# Side-chain changes in a minibinder against a bacterial thioredoxin domain

A binding site made largely of loops poses a mixed chemical problem: a partner must cover exposed aromatic and aliphatic groups while compensating nearby charges and backbone atoms for the water they lose. The target here, a bacterial thioredoxin domain-containing protein, presents such a surface to a helical minibinder of 71 residues. All structures and outcomes described below are predicted by computation, and none has been measured experimentally.

Target sequence: MNRPFAAVEPLRSQIDALPGPALIEFGAPWCGYCLAAQPLLEAALAAYPNLPHVKIEDGPGRRLGRSFQVKLWPTLIFIAQGQELARLVRPTTVDEIVQALRRFPGQV

Starting binder sequence: GSAEERRMERVIAAWFSEHPEAVMDHLKNDEYATGLAKRIAKEAGIKNPSPKIVELAKKLLRRYAKKLKAQ

Predicted structure:
Amino acid sequence: MNRPFAAVEPLRSQIDALPGPALIEFGAPWCGYCLAAQPLLEAALAAYPNLPHVKIEDGPGRRLGRSFQVKLWPTLIFIAQGQELARLVRPTTVDEIVQALRRFPGQV
Amino acid sequence: GSAEERRMERVIAAWFSEHPEAVMDHLKNDEYATGLAKRIAKEAGIKNPSPKIVELAKKLLRRYAKKLKAQ
């Protein structure tokens, strides 16, 4: 399932203020590497239906990706209460994503 | 060249300036380069770029990339 990118880019402070775990996905709808990763994300996230998953488009002039120092797409940021617990760049296996999800405290 | 070509060159420069690694990676795969080229054309004001325009954008991208590698 390929979710739409956020219509309005959040401020970094809004991401940091999220009350619990979240997955922030940086990419672009035209990006082939991002499209290739979507089935892996879908498979890994099937067990985490309540985890917020926010897709953020990156590109020239985009501030949020810059604040996270995103260089390649897709980049997955695993964040909870303003703390980056893990990041993945261009994951190639479902297991990589599952391992990162396990970094979240408790059940998500 | 044309006004469209000049606009695409400016858009390409911005992409290389802000996202050099991502741009270079997309140029490694022709299908992925086509996706970036279509995005560049759209940003330059070409809503539905023809195959000829997409190929021009890819040529301009690759030319810019070669210039950076020569430094």
């Amino acid at each position: 399932m390929n979710r739409p990118f956020a219509a309005v880019e959040p401020l970094r402070s809004q991401i940091d203020a999220l009350p619990g775990p979240a997955l922030i996905e940086f990419g672009a709808p035209w990006c082939g590497y991002c499209l290739a990763a979507q089935p892996l994300l879908e498979a890994a996230l099937a067990a985490y239906p309540n985890l917020p998953h926010v897709k953020i488009e990156d590109g020239p002039g985009r501030r949020l990706g810059r604040s996270f120092q995103v260089k390649l797409w897709p980049t997955l940021i695993f964040i909870a209460q303003g703390q980056e617990l893990a990041r993945l760049v261009r994951p190639t296996t479902v297991d990589e994503i599952v391992q990162a999800l396990r970094r979240f405290p408790g059940q998500v | 060249g044309s006004a469209e070509e000049r606009r695409m060159e400016r858009v390409i420069a911005a992409w290389f300036s802000e996202h050099p690694e991502a741009v270079m990676d997309h140029l490694k795969n022709d299908e992925y380069a086509t996706g970036l080229a279509k995005r560049i054309a759209k940003e330059a004001g070409i809503k539905n770029p023809s195959p000829k325009i997409v190929e021009l954008a890819k040529k301009l991208l690759r030319r810019y990339a070669k210039k950076l590698k020569a430094q």

The site comprises the target's aromatic W30, Y33 and W73, its D58–G61 loop, and neighbouring residues that include E57, L72 and R90. Each mutant is made from, and compared with, the parent sequence, meaning the best design up to that point.

## A14L/D25Y/R39H

In the starting binder, A14 on helix 1 only grazes target P60. Binder D25 on helix 2 lies against target Y33 and L72 and forms a salt bridge with R90, while binder R39 on helix 3 rests on target W30 and pairs with E57.

The mutant ranks far worse. Neither L14 nor Y25 holds a steady contact, and H39 retains only target W30. Losing the salt bridges is a plausible cause, although the mutations cannot be judged separately.

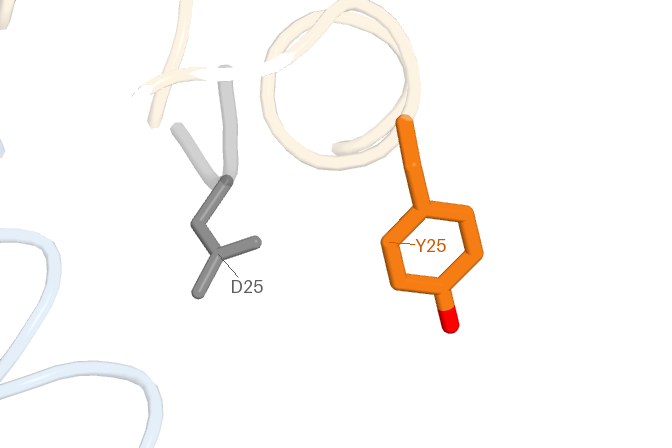
Binder mutation D25Y, with the old binder overlaid on the new pose, has the old side chain in gray and the new in orange; target residues, blue in other close-ups, are too distant to be drawn. Only one of the repeated predictions is pictured each time, with dashes for its possible hydrogen bonds; the text goes by what most predictions agree on, which may be fewer bonds.

## A14W/W15I/A22M

Binder A14 is peripheral, but its neighbour W15 lies against target W30, G59, P60 and W73, and binder A22 also meets W73. This combination ranks far worse than the parent sequence, with no reliable placement on the target. Isoleucine probably cannot cover the surface that an indole ring spans, though the added bulk at positions 14 and 22 may also contribute.

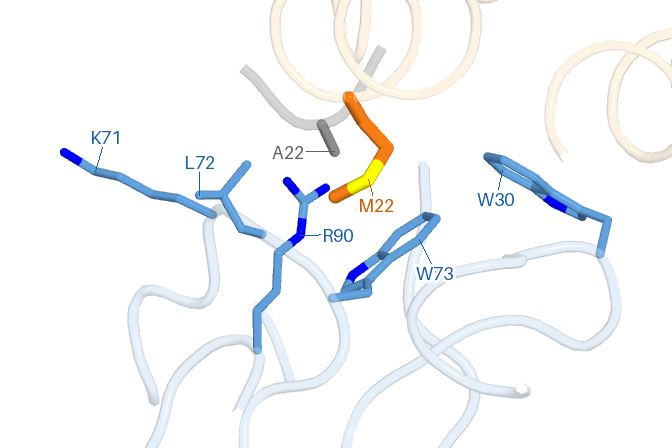
Binder mutation A22M is shown with target W30, K71, L72, W73 and R90.

## W15M/H26Q/Y32H

These mutations replace binder rings on separate helices: W15 beside target W30 and P60, H26 among target W30, C31, Y33 and W73, and Y32 against target G32 and Y33. Again the ranking is far worse, and the modelled complex is too uncertain to yield contacts. Flexible methionine and glutamine may be poor substitutes for flat, rigid rings on this aromatic surface.

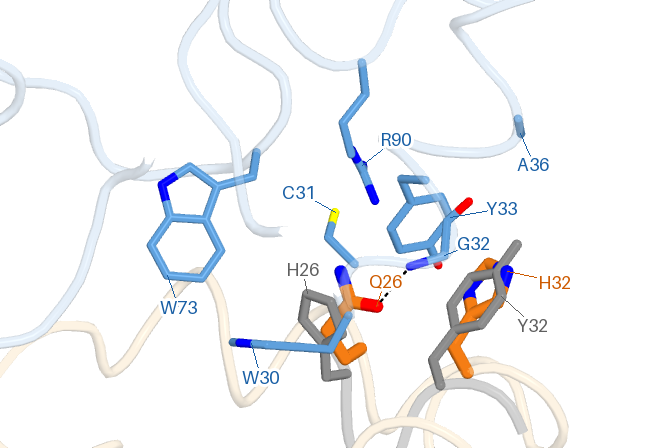
Binder mutations H26Q and Y32H appear with target residues including W30, C31, G32, Y33 and W73.

## W15S/A22M/D25F

Binder W15 and A22 both touch target W73, and binder D25 pairs with target R90. Replacing them together gives a mutant that ranks far worse and has no dependable docking arrangement. Serine removes most of the side chain at position 15, and phenylalanine offers arginine no hydrogen-bond acceptor. Either could matter, as could the methionine.

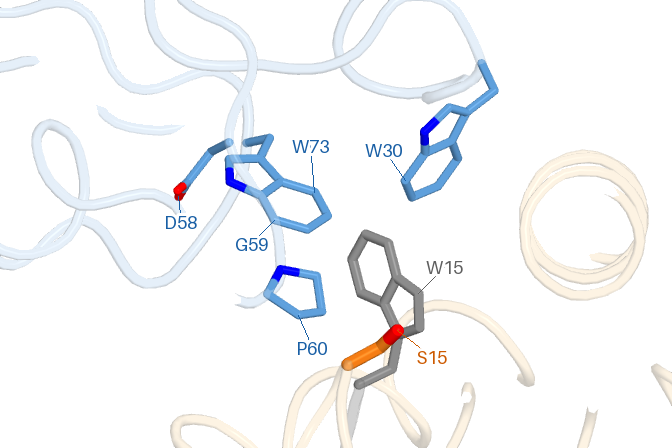
Binder mutation W15S, overlaid on the parent pose, is shown with target W30, D58, G59, P60 and W73.

## E21W/A22V/R39V

In the parent sequence, E21 runs alongside target K71 and L72, A22 meets target W73, and R39 reaches target W30 and E57. The mutant ranks far worse, and its position on the target is unresolved. A short, neutral valine cannot reproduce the salt bridge of R39, but this loss is confounded with the larger side chains on helix 2.

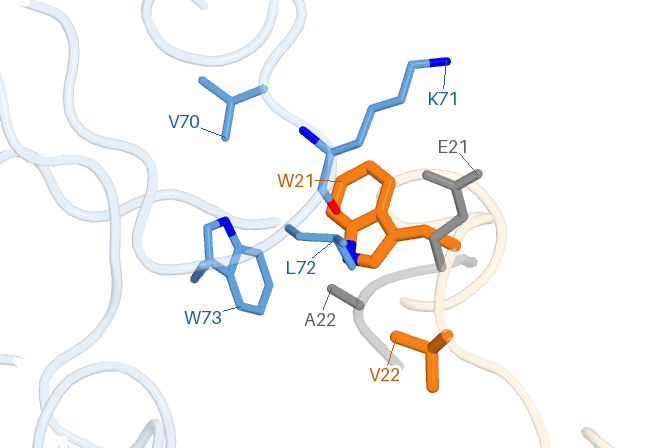
Binder mutations E21W and A22V, overlaid on the parent pose, appear with target V70, K71, L72 and W73.

## E18R/Y32T/R39Y

Binder E18 touches target P60 and hydrogen-bonds to the backbone of G61. On binder helix 3, Y32 covers target G32 and Y33, and R39 pairs with target E57.

The result ranks far worse. R18 keeps target P60 but loses the hydrogen bond and approaches the like-charged target R66. T32 makes no lasting contact, and Y39 meets target P29 and W30 without a salt bridge. Repulsion and lost polar interactions probably outweigh the new packing, which also includes binder V23 against target W30.

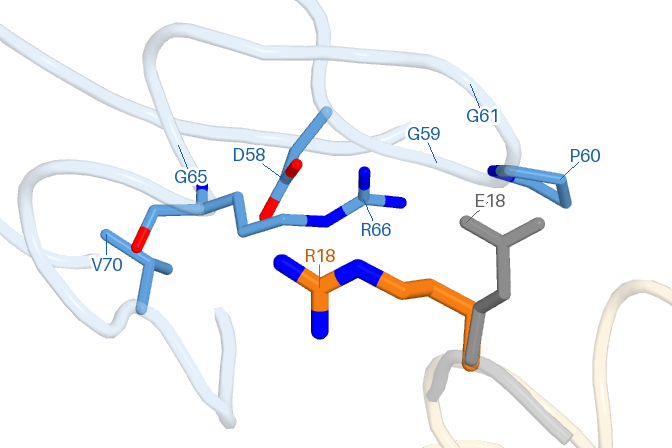
Binder mutation E18R is shown with target residues including G59, P60, G61 and R66.

## E18R/E21G/D25Q

Here the binder's acidic residues are replaced beside target G61 (E18), K71 and L72 (E21), and R90 (D25). This mutant also ranks far worse, and no trustworthy complex emerges. The shift toward positive charge may suit a site bordered by lysine and arginine poorly, and glycine could additionally loosen helix 2.

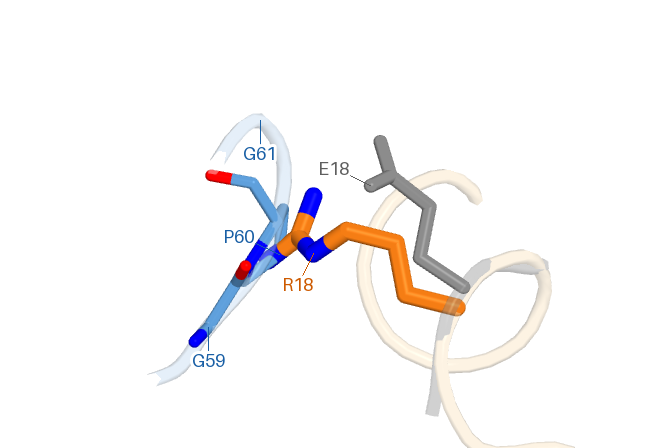
Binder mutation E18R, overlaid on the parent pose, appears with target G59, P60 and G61.

## A22V

The methyl group of binder A22 sits against target W73, and this mutation alone enlarges it to valine. The mutant ranks far worse, with no credible pose from which to read an explanation. In this parent sequence, the interface apparently does not accommodate the branched side chain.

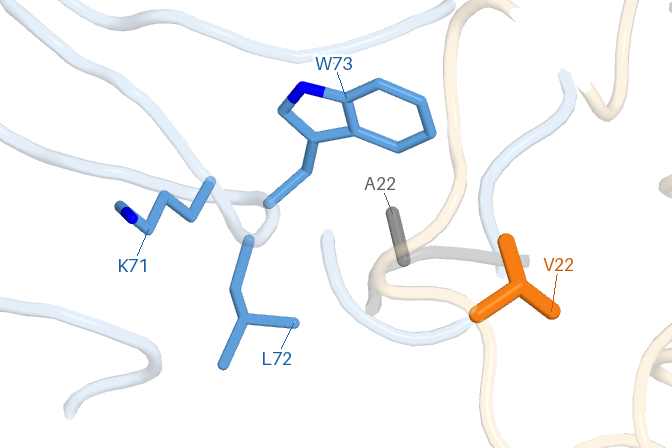
Binder mutation A22V, overlaid on the parent pose, is shown with target K71, L72 and W73.

## H19K

Binder H19, in the loop between helices 1 and 2, hydrogen-bonds to the backbone of target G59 and touches G59, P60 and W73. With lysine here the design ranks better, and H19K is carried forward into the parent sequence.

K19 lies along target D58 and G59, forming a salt bridge with D58 and a hydrogen bond to the backbone of V70. Its long chain and terminal ammonium group reach new polar partners, which probably more than repays the lost ring contacts.

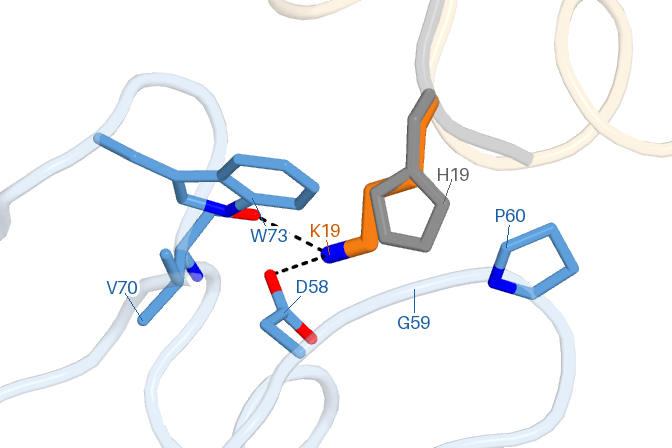
Binder mutation H19K appears with target D58, G59, P60, V70 and W73.

## D25V/N29A/L36F

Besides pairing with target R90, binder D25 hydrogen-bonds through its backbone to target Y33. Binder N29, in a loop, only brushes that tyrosine, and binder L36 rests on target W30.

Against the new parent sequence, the mutant ranks far worse. V25 preserves the backbone bond and the packing with target Y33 and L72, F36 still meets target W30, and A29 has no stable contact. The missing salt bridge to R90 is the most visible explanation, though it is not tested alone.

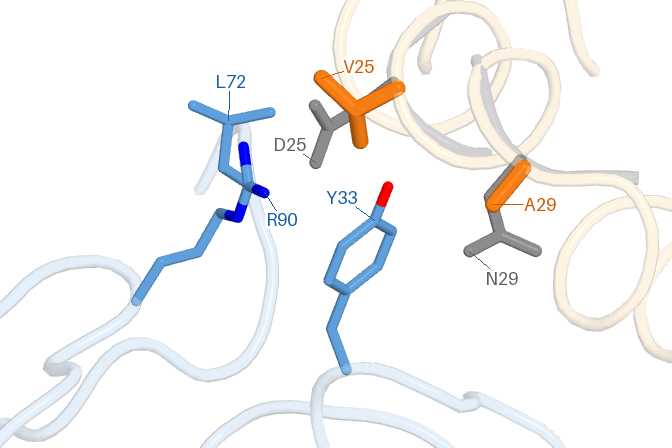
Binder mutations D25V and N29A are shown with target Y33, L72 and R90.

## E18I

Binder E18 combines contact with target P60 and a hydrogen bond to the G61 backbone. Isoleucine in its place ranks far worse. I18 still touches the proline, but a hydrocarbon side chain cannot accept a hydrogen bond. This single mutation suggests that the carboxylate, through its backbone bond or its charge, supplies something that packing cannot replace.

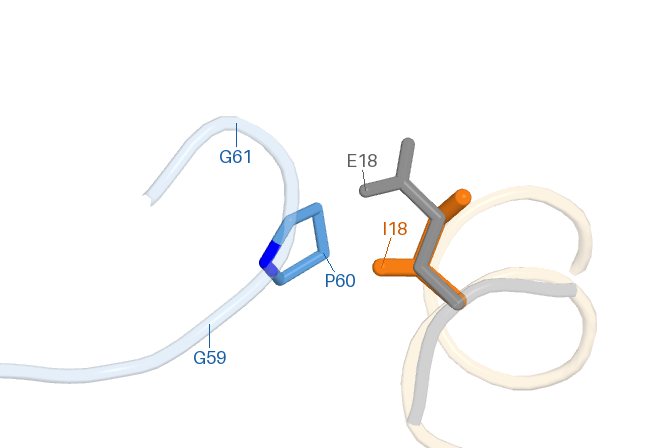
Binder mutation E18I appears with target G59, P60 and G61.

## A14R/A22V/D25E

Binder A14 scarcely reaches target P60. In the current parent sequence, A22 touches target W73 and shares a backbone-to-backbone hydrogen bond with K71, while binder D25 engages target Y33, L72 and R90. The mutant ranks better, and all three mutations join H19K in the parent sequence.

R14 now lies against target P60, and V22 keeps target W73 without the backbone bond to K71. E25 retains the interactions of aspartate and adds packing against target R90, plausibly through its extra methylene. Since A22V alone ranks far worse in the starting binder, its effect appears to depend on context. K19, R14 or E25 may help to accommodate it, but no single mutation can be credited with the gain.

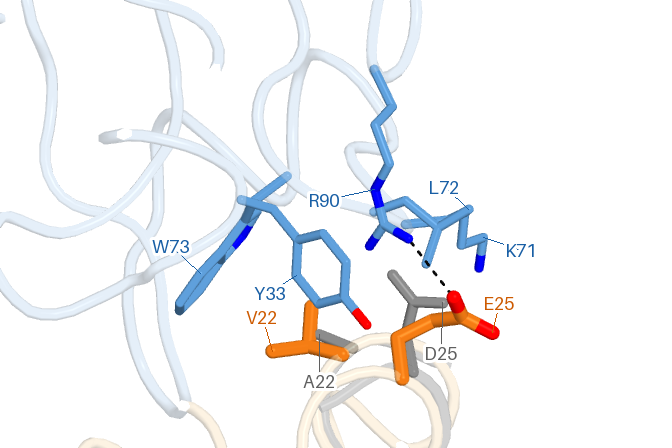
Binder mutations D25E and A22V are shown with target Y33, K71, L72, W73 and R90.

## H26F

Binder H26 sits among target W30, C31, Y33 and W73. Exchanging its imidazole for a phenyl ring makes the design rank worse. F26 touches the same residues, but neighbouring binder E25 loses its packing against target Y33. The larger, nonpolar ring may shift the local fit, although the contacts explain the result only partly.

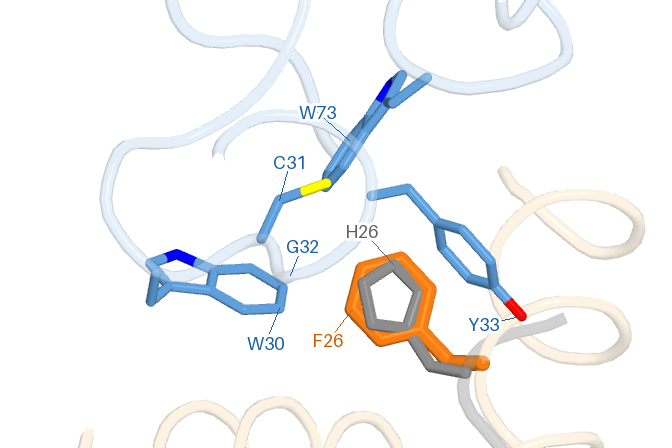
Binder mutation H26F appears with target W30, C31, G32, Y33 and W73.

## E25N

Binder E25 lies against target Y33, L72 and R90 and forms a salt bridge with the arginine. The asparagine mutant ranks about the same, so the parent sequence keeps E25. N25 preserves the packing and the backbone bond to Y33, and it hydrogen-bonds to R90. A neutral polar partner for this arginine therefore seems sufficient in this background.

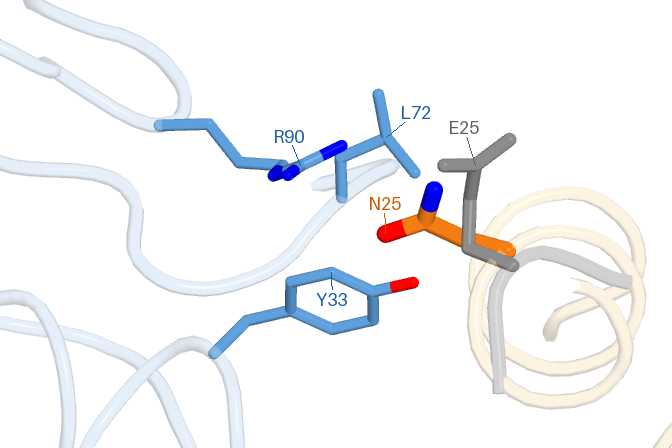
Binder mutation E25N is shown with target Y33, L72 and R90.

## E21D

This mutation shortens binder E21, which contacts target K71 and L72, without altering its charge. The ranking is essentially unchanged, and E21 stays. D21 reaches only L72, suggesting that direct contact with target K71 contributes little here.

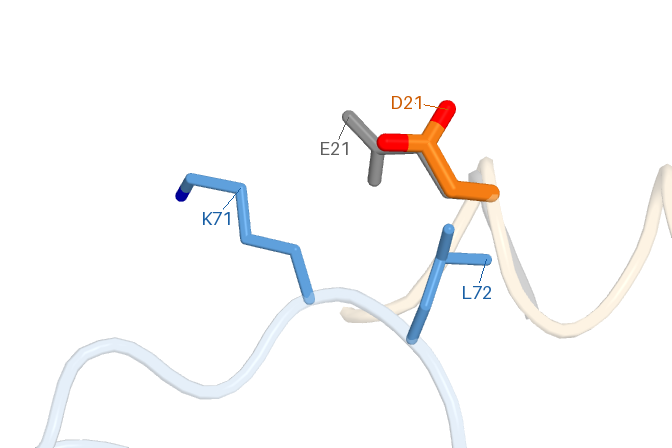
Binder mutation E21D appears with target K71 and L72.

## E21A/E25Y/H26R

Along binder helix 2, E21 meets target K71 and L72, E25 pairs with target R90, and H26 occupies the target's aromatic cluster. The mutant ranks far worse and cannot be placed with confidence. Removing acids while adding arginine near target R90 may be electrostatically unfavorable, and the bulky tyrosine may also fit poorly.

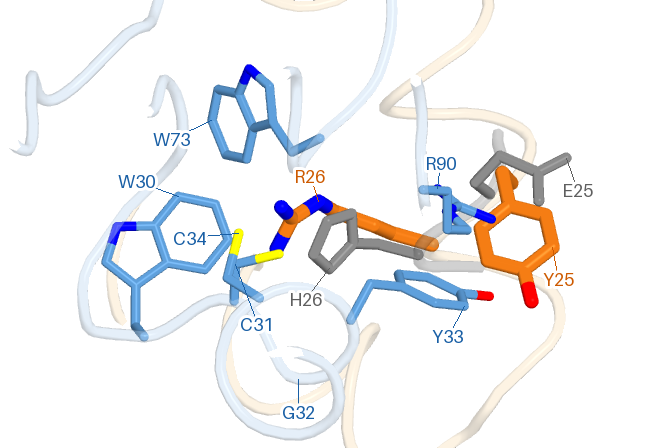
Binder mutations E25Y and H26R, overlaid on the parent pose, are shown with target residues including W30, C31, Y33, W73 and R90.

## A14R/H19K/A22V/D25E and the preferences of the site

The best design overall carries A14R/H19K/A22V/D25E. It ranks far better than the starting binder, and its interface is predicted with confidence.

Final binder sequence: GSAEERRMERVIARWFSEKPEVVMEHLKNDEYATGLAKRIAKEAGIKNPSPKIVELAKKLLRRYAKKLKAQ

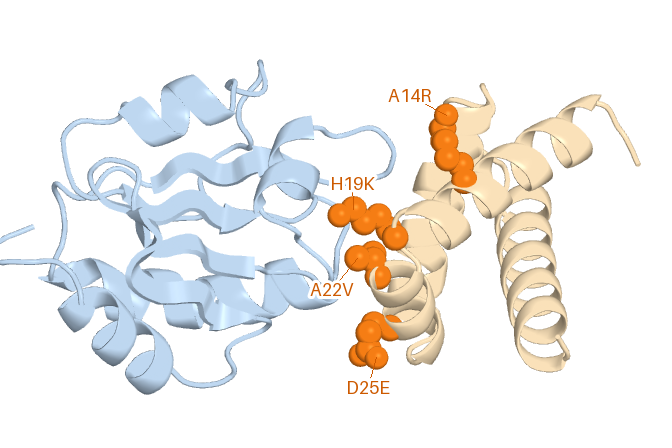
The whole final complex is shown with the target in pale blue, the binder in pale orange and the side chains that differ from the start as orange spheres.

The predictions favor a binder that covers the target's aromatic residues and surrounds them with well-placed polar groups. Binder W15 and H26 lie against target W30 and W73, supported by binder Y32 on target Y33 and by binder L36 and R39 on target W30. Histidine is preferred to phenylalanine at position 26. The case for keeping large rings at 15 and 32, leucine at 36, and arginine at 39 opposite target E57 rests only on combined mutations.

Among the binder's polar positions, the predictions favor glutamate at 18 for the target G61 backbone, lysine at 19 for target D58 and V70, and a hydrogen-bond acceptor such as glutamate or asparagine at 25 for target R90. Position 21 accepts either acid. Arginine at 14 and valine at 22 are supported only alongside K19 and E25. The changes to avoid, by these predictions, are hydrophobic or positive residues at 18, hydrophobic or aromatic residues at 25, smaller replacements for W15, and enlargement of position 22 without regard to its neighbours.